# Antibody Fv design against an Azospirillum DUF3606 protein

Target, a DUF3606 domain-containing protein from Azospirillum (possibly a single domain of it): MEHDDMTKKKGGELEIIARQFGFARDQLSAVADRMERAGFGDLAGEVRLLAGSAQFFLGEFERERGNAPTVEA

Starting Fv, numbered sequentially along each chain: VH: QVQLQESGPGLVKPSETLSLTCTVSGYSSRRLALWGWIRQPPGKGLEWIGSILTRGITYYNPSLKTRVTISVDTSKNQFSLKLSSVTAADTAVYYCARVKQYWNPRSRHLVFYFDIWGQGTMVTVSS VL: QSALTQPPSASGSPGQSVTISCTGTSSNIGGGAYVSWYQQHPGKAPKLMIYEDSKRASGVPDRFSGSKSGNTASLTVSGLQAEDEADYYCSSVDSSNNAVFGGGTKLTVL

The two are predicted to dock like this:
């Protein structure tokens, strides 16, 4: 289990990254909604694309960390 | 008023590279947009090949990723598909499309769909 | 081998209703992923009909409706008309954020 302790600390950091990424994605969606209501519909659409891209990158990050080898050396 | 038009050779020899261009009108490719390529083998269903954000960030179908390059030329309002090492299995109608993509924070799901399509171009891989 | 399963054909008489199913797995529809539907007439490009499970695209008549429950999404075409004869494809996003399509359903109006 001591071998797994180092892996868990790396895993904890990876979880924090995923959460922060998700928060940023959600904020972009919220900003886009406010921009649309304020009459900036075209730009809101571009910001929505950024939110979708953030989800795409988060999905890639999740896949890569789920496929990471268990051997760190 | 966004319109998409595919262009490129209709016949490609095995092992060569399939190269297609999609010309976008009614929309500036310098504006942030997401564009996609989809193909349909004769008598079969649709397959997403990949997508590109205007500033060059690409998303590829994992099954094709090693053979696919999608690029954008903002000065010409064009984006392109290159598929290397083609075989008869790559014979298909190729469509370009505009992708609508956004995140719904309530449902916590990505919305992803193709709202505008080109007319399609048939590419046959044959010697 | 389509990631989403549709019946290969469906049919109905003019004025009737037809429902086309689209069944996925827990990695896509069953996990709550959104579904879109496309109509394709022979020799033509697909046309978006439904997005976000049940929202109609601009210009699509309200006799087209979409729904989703569990692993299955459904497209219902009511008041069936001759021009509704076409192939219909569902689409979703899998757990890796890849777009996936159903195998298509040929709708015949008789």
């Amino acid at each position: 289990m001591e071998h797994d302790d180092m892996t868990k600390k790396k895993g904890g950091e990876l979880e924090i990254i995923a959460r922060q990424f998700g928060f940023a994605r959600d904020q972009l969606s919220a900003v886009a909604d406010r921009m649309e209501r304020a009459g900036f519909g075209d730009l809101a659409g571009e910001v929505r694309l950024l939110a979708g891209s953030a989800q795409f990158f988060l999905g890639e990050f999740e896949r890569e960390r789920g496929n990471a080898p268990t051997v760190e050396a | 008023q966004v319109q998409l038009q595919e262009s490129g050779p209709g016949l490609v020899k095995p092992s060569e590279t399939l190269s297609l261009t999609c010309t976008v009108s009614g929309y500036s490719s310098r504006r942030l947009a997401l564009w996609g390529w989809i193909r349909q083998p004769p008598g079969k269903g649709l397959e997403w090949i990949g997508s590109i954000l205007t500033r060059g960030i690409t998303y590829y179908n994992p099954s094709l990723k090693t053979r696919v390059t999608i690029s954008v030329d903002t000065s010409k309002n064009q984006f392109s598909l290159k598929l290397s090492s083609v075989t008869a299995a790559d014979t298909a109608v190729y469509y370009c499309a505009r992708v609508k993509q956004y995140w719904n924070p309530r449902s916590r799901h990505l919305v992803f769909y193709f709202d505008i399509w080109g007319q399609g171009t048939m590419v046959t891989v044959s010697s | 081998q389509s990631a989403l399963t549709q019946p290969p054909s469906a049919s109905g008489s003019p004025g009737q209703s037809v429902t086309i199913s689209c069944t996925g797995t827990s990695s896509n529809i069953g996990g709550g992923a959104y579904v879109s539907w496309y109509q394709q007439h022979p020799g033509k490009a697909p046309k978006l009909m439904i997005y976000e499970d049940s929202k109609r695209a601009s210009g699509v008549p309200d006799r087209f409706s979409g729904s989703k429950s569990g692993n299955t999404a459904s497209l219902t075409v009511s008041g069936l008309q001759a021009e509704d004869e076409a192939d219909y494809y569902c689409s979703s996003v899998d757990s890796s954020n890849n777009a996936v399509f159903g195998g298509g359903t040929k709708l015949t109006v008789l």

All structures and binding effects described here were predicted by computation, and none was measured experimentally.

Variant 1. Heavy Q101M/P105L ranked better than the starting design and became the reference. The starting Fv had no reliable modelled placement on the target, whereas this one settled against its helices. In CDR-H3, heavy M101 lay against target L49 and G52, and heavy L105 against target D26, S29 and A30. Glycine and alanine leave room on a helix face for a nonpolar side chain, which may explain the gain, though the two substitutions could not be credited separately.

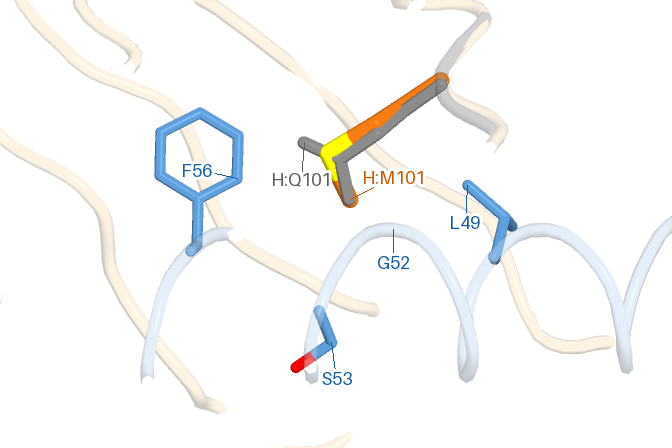
Heavy Q101M near target L49, G52, S53 and F56, with the old side chain in gray, the new one in orange and target residues in blue. Throughout, dashed lines are the polar contacts of just the one model drawn; the text counts only contacts that most of the models share.

Variant 2. Heavy M101N/L105S was predicted to bind worse than the reference. The contacts of heavy M101 and L105 gave way to a complex that could no longer be placed with confidence. Both new side chains were shorter and polar, which suggested that at least one of these positions needed nonpolar bulk.

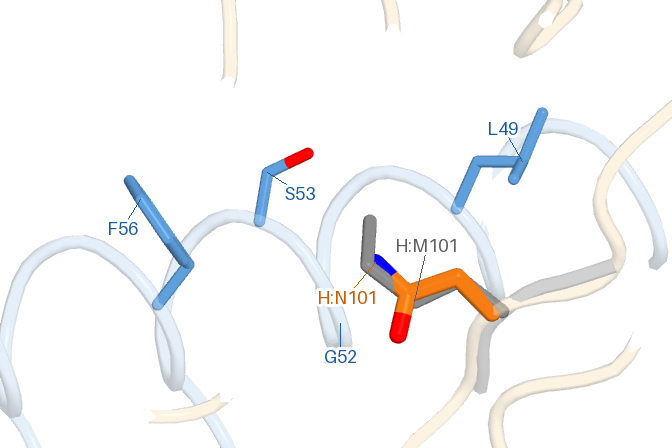
Heavy M101N, shown with target L49, G52, S53 and F56.

Variant 3. Heavy Y59Q/M101F ranked lower. In CDR-H2, heavy Y59 had hydrogen-bonded to target S53 and rested against target F56; glutamine kept only the F56 contact. Heavy F101 added target F56 to the L49 and G52 contacts of methionine. Elsewhere, heavy L32 lost its packing with target E46, and light N97 its contact with target F56. The missing hydrogen bond, or a shift caused by the rigid ring, may have outweighed the added contact.

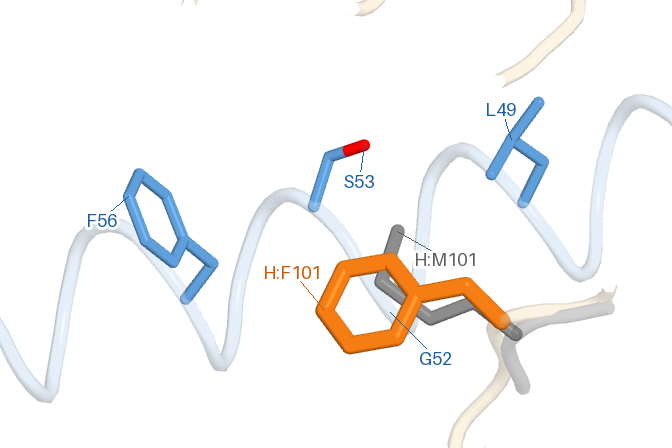
Heavy M101F among target L49, G52, S53 and F56.

Variant 4. Heavy R31W/L34I, both in CDR-H1, was a poorer predicted binder. Heavy R31 had formed a salt bridge with target E46. Tryptophan spread over target D42, L43 and E46 but offered no positive charge to this acidic patch. Heavy I34 touched target L49 just as leucine had, so the lost salt bridge was the likelier cause.

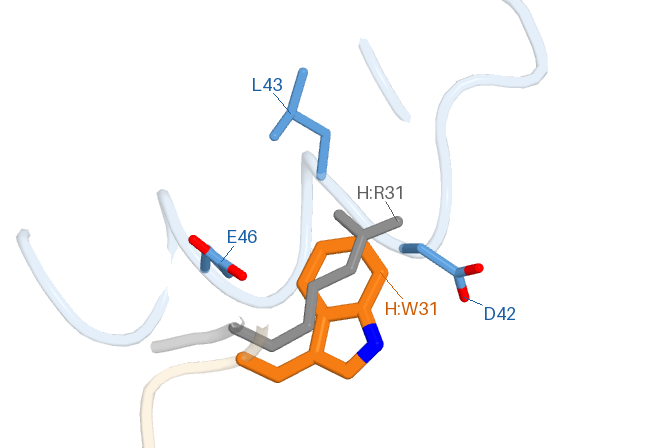
Heavy R31W beside target D42, L43 and E46.

Variant 5. Heavy L53I/Y102N ranked about level with the reference, which was retained. Heavy L53 in CDR-H2 had rested on target L49, while isoleucine only grazed target L49 and S53. Heavy N102 kept the contact that tyrosine had made with target R48. The aromatic ring therefore seemed dispensable, although opposing effects of the two substitutions could have cancelled.

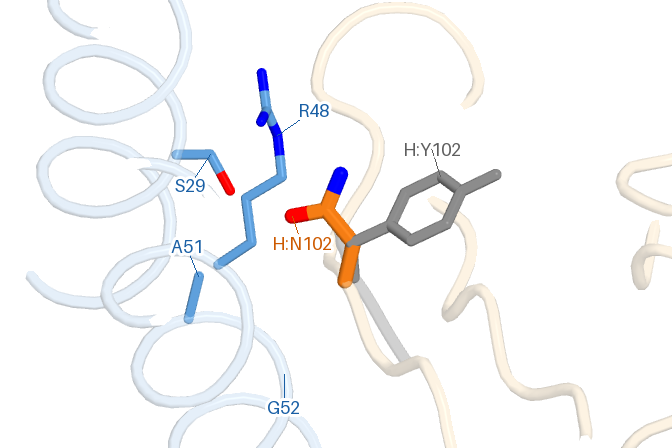
Heavy Y102N, shown with target S29, R48, A51 and G52.

Variant 6. With heavy W103L/F112V, predicted binding was far weaker, and the Fv lost its well-defined placement. Heavy W103 had contacted target R25, A51 and Q55, hydrogen-bonded to target D26 and made a backbone hydrogen bond with target S29. Leucine has neither the broad ring nor the side-chain NH of tryptophan. Heavy F112 had made no consistent target contact, so removing the tryptophan probably did most of the damage, though a role for F112 in supporting the loop could not be excluded.

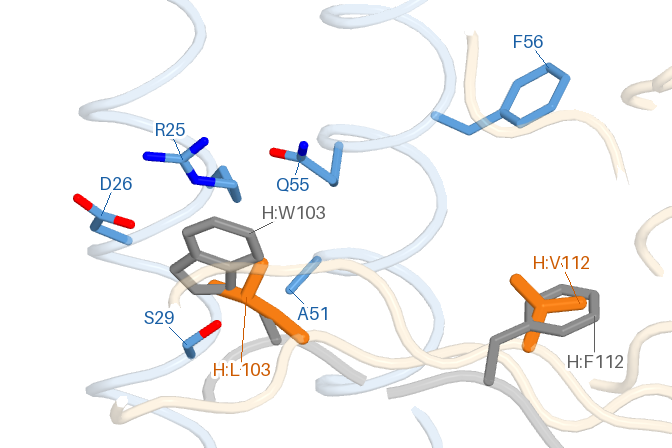
Heavy W103L/F112V with target R25, D26, S29, A51, Q55 and F56.

Variant 7. Heavy Y102S with light V93I ranked higher and became the new reference. Heavy S102 still touched target R48, again suggesting that this contact needed no ring. Light position 93, in CDR-L3, had no lasting target contact as either valine or isoleucine. The contacts did not explain the gain.

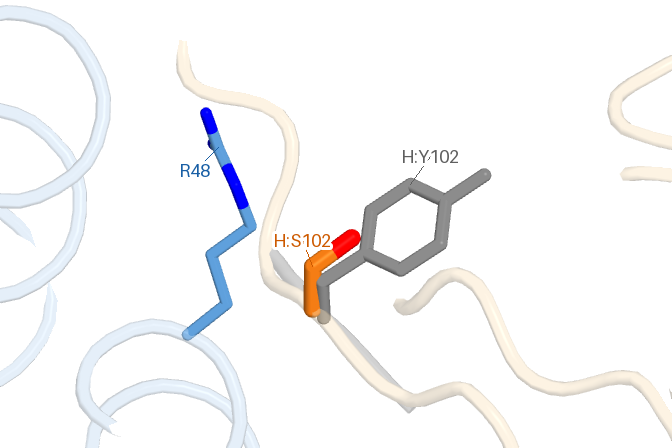
Heavy Y102S next to target R48.

Variant 8. Heavy R31D/L53I ranked worse. Aspartate at heavy 31 lost the salt bridge to target E46 and held no other contact, as might be expected of a negative charge near an acidic patch. Heavy I53 lay against target S53 and F56, where leucine had met L49. The hydrogen bond from heavy Y59 to target S53 also disappeared, as did the contact between heavy M101 and target L49. Since heavy L53I had appeared in the neutral variant 5, the charge reversal was the stronger suspect.

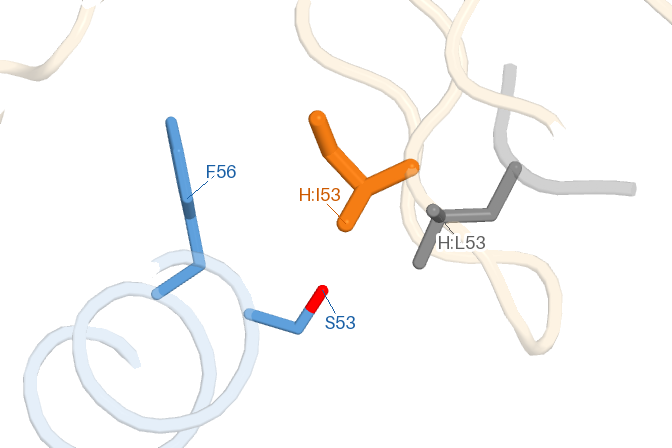
Heavy L53I near target S53 and F56, with the old binder superimposed on the new pose.

Variant 9. Predicted binding was weaker for heavy L32H/M101Q. In CDR-H1, heavy H32 kept leucine's backbone hydrogen bond to target E46 and its contacts with target E46, L49 and L50. Heavy M101 had touched target L49, G52, S53 and F56 in this reference; glutamine kept G52 and F56 and hydrogen-bonded to the L49 backbone. Both substitutions put polar groups against a largely nonpolar surface, and the new bond may not have repaid the cost of shedding their water.

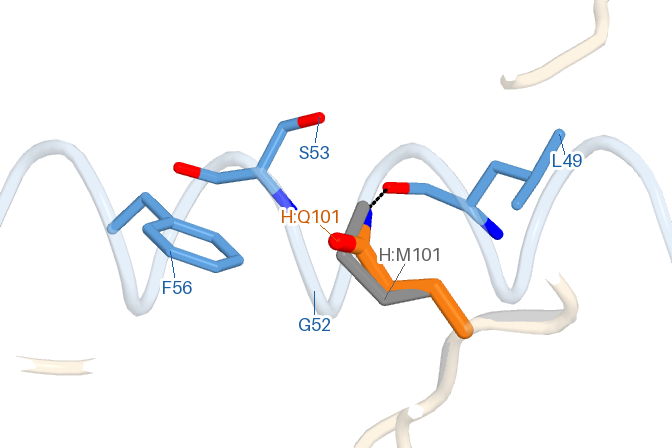
Heavy M101Q with target L49, G52, S53 and F56.

Variant 10. Heavy R55L/F112I was a better predicted binder and took over as the reference. Neither arginine nor leucine at heavy 55, in CDR-H2, made a persistent target contact. Heavy F112 touched target F56 in the preceding reference, and isoleucine did likewise. The smaller side chain may have fitted that ring more comfortably, but the contacts gave no clear reason for the improvement.

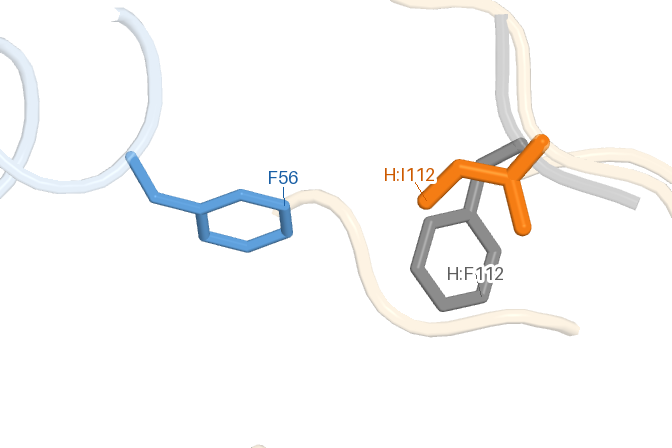
Heavy F112I beside target F56.

Variant 11. Heavy L110A with light N97G ranked lower. Heavy L110 in CDR-H3 had covered target G52, Q55 and F56, whereas alanine merely brushed Q55. Light N97 in CDR-L3 had also touched target F56, and glycine lost that contact. Both truncations removed packing around the same aromatic ring, a plausible cause of the decline.

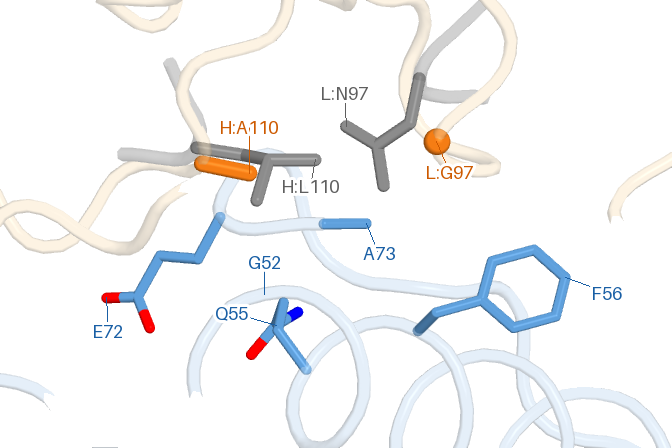
Heavy L110A and light N97G with target G52, Q55, F56, E72 and A73.

Variant 12. Heavy R108G with light N97D was predicted to bind worse. Heavy R108 in CDR-H3 had formed a salt bridge with target D26, despite lying near the positive target R25. Glycine removed both interactions and may have loosened the loop. Light D97 still touched target F56 but brought a charge next to its nonpolar ring. Either substitution could have been responsible.

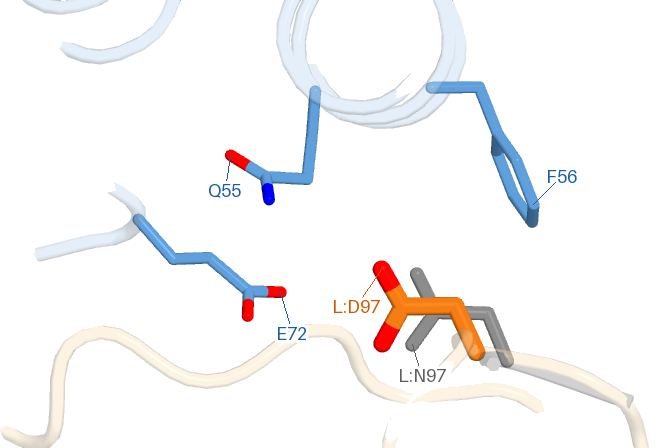
Light N97D near target Q55, F56 and E72.

Variant 13. Heavy Y59F/S102F ranked worse. Heavy F59 stayed against target F56 but lacked the hydroxyl that had hydrogen-bonded to target S53. Heavy F102 touched target R48, as serine had, so its bulk gained no new partner. Together with variant 3, this suggested that the heavy Y59 hydroxyl was useful, although it was never removed on its own.

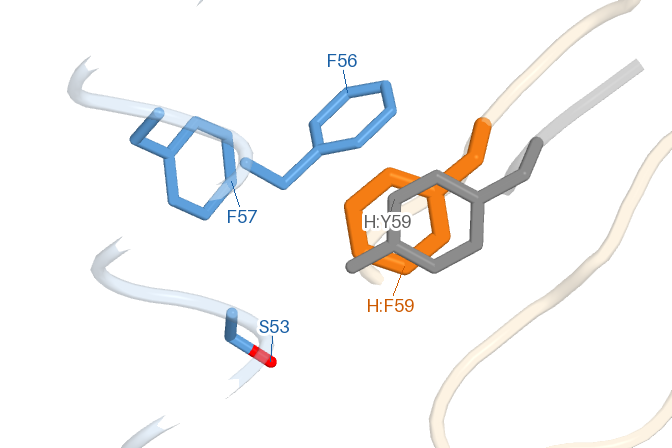
Heavy Y59F with target S53, F56 and F57.

Variant 14. Heavy M101F with light N97D was a poorer predicted binder. Heavy M101 had contacted target G52 and F56, while phenylalanine met G52 and S53. Light D97 only skimmed target Q55 and F56, where asparagine had rested against F56. Heavy R31 gained a hydrogen bond to the target D42 backbone, which apparently did not make up for the thinner packing around F56.

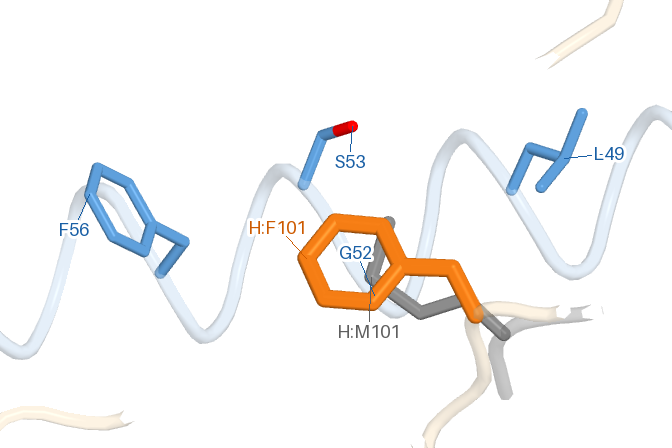
Heavy M101F, shown with target L49, G52, S53 and F56.

Variant 15. Heavy R108P with light N97R ranked far lower. Proline at heavy 108 gave up the salt bridge to target D26 and had no stable target contact. Light R97 kept the target F56 contact, reached target G59 and formed a salt bridge with target E60, but also came close to the positive target R63. Repulsion there, or proline distorting CDR-H3, might explain why the drop was so large.

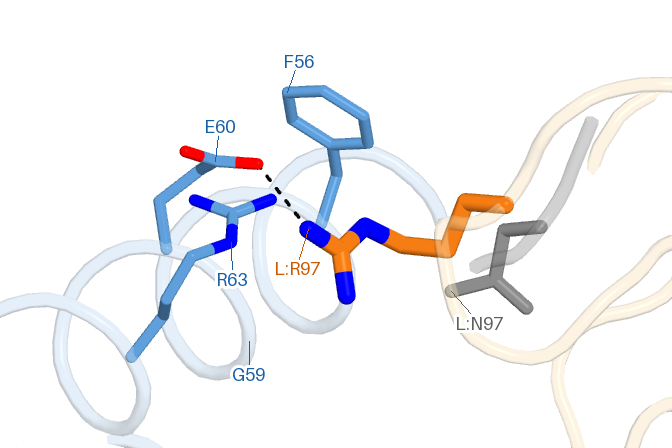
Light N97R among target F56, G59, E60 and R63.

Variant 10 was the best design overall, carrying heavy R55L/Q101M/Y102S/P105L/F112I and light V93I. It ranked far better than the start, and its predicted interface was of moderate confidence.

Final sequence: VH: QVQLQESGPGLVKPSETLSLTCTVSGYSSRRLALWGWIRQPPGKGLEWIGSILTLGITYYNPSLKTRVTISVDTSKNQFSLKLSSVTAADTAVYYCARVKMSWNLRSRHLVIYFDIWGQGTMVTVSS VL: QSALTQPPSASGSPGQSVTISCTGTSSNIGGGAYVSWYQQHPGKAPKLMIYEDSKRASGVPDRFSGSKSGNTASLTVSGLQAEDEADYYCSSIDSSNNAVFGGGTKLTVL

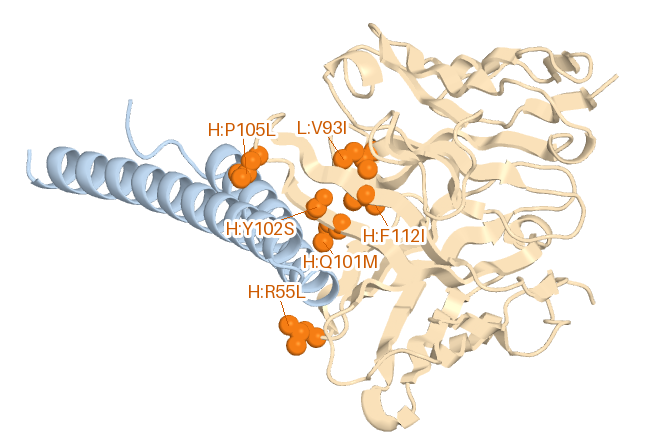
The final complex, with the target in pale blue, the binder in pale orange and side chains that differ from the start as orange spheres.

The predictions favored a mostly heavy-chain interface with nonpolar side chains over the target's L49 to F57 stretch. Heavy L32, L34 and L53 met target L49, and heavy I57 met target F57. Heavy Y59, M101, L110 and I112, with neutral light N97, surrounded target F56. Heavy W103 appeared to be a main anchor near target R25, D26 and S29, with heavy L105 alongside. The favored polar partners were arginines at heavy 31 and 108, for target E46 and D26, and the heavy Y59 hydroxyl, for target S53. A small serine sufficed at heavy 102.

Because substitutions were always paired, assignments to single positions remained inferences. On that basis, the predictions argued against polar or aromatic replacements for heavy M101, shrinking heavy W103 or L110, removing either salt-bridging arginine, and placing a charge at light 97. Extra contacts did not help in variants that also gave up one of these features.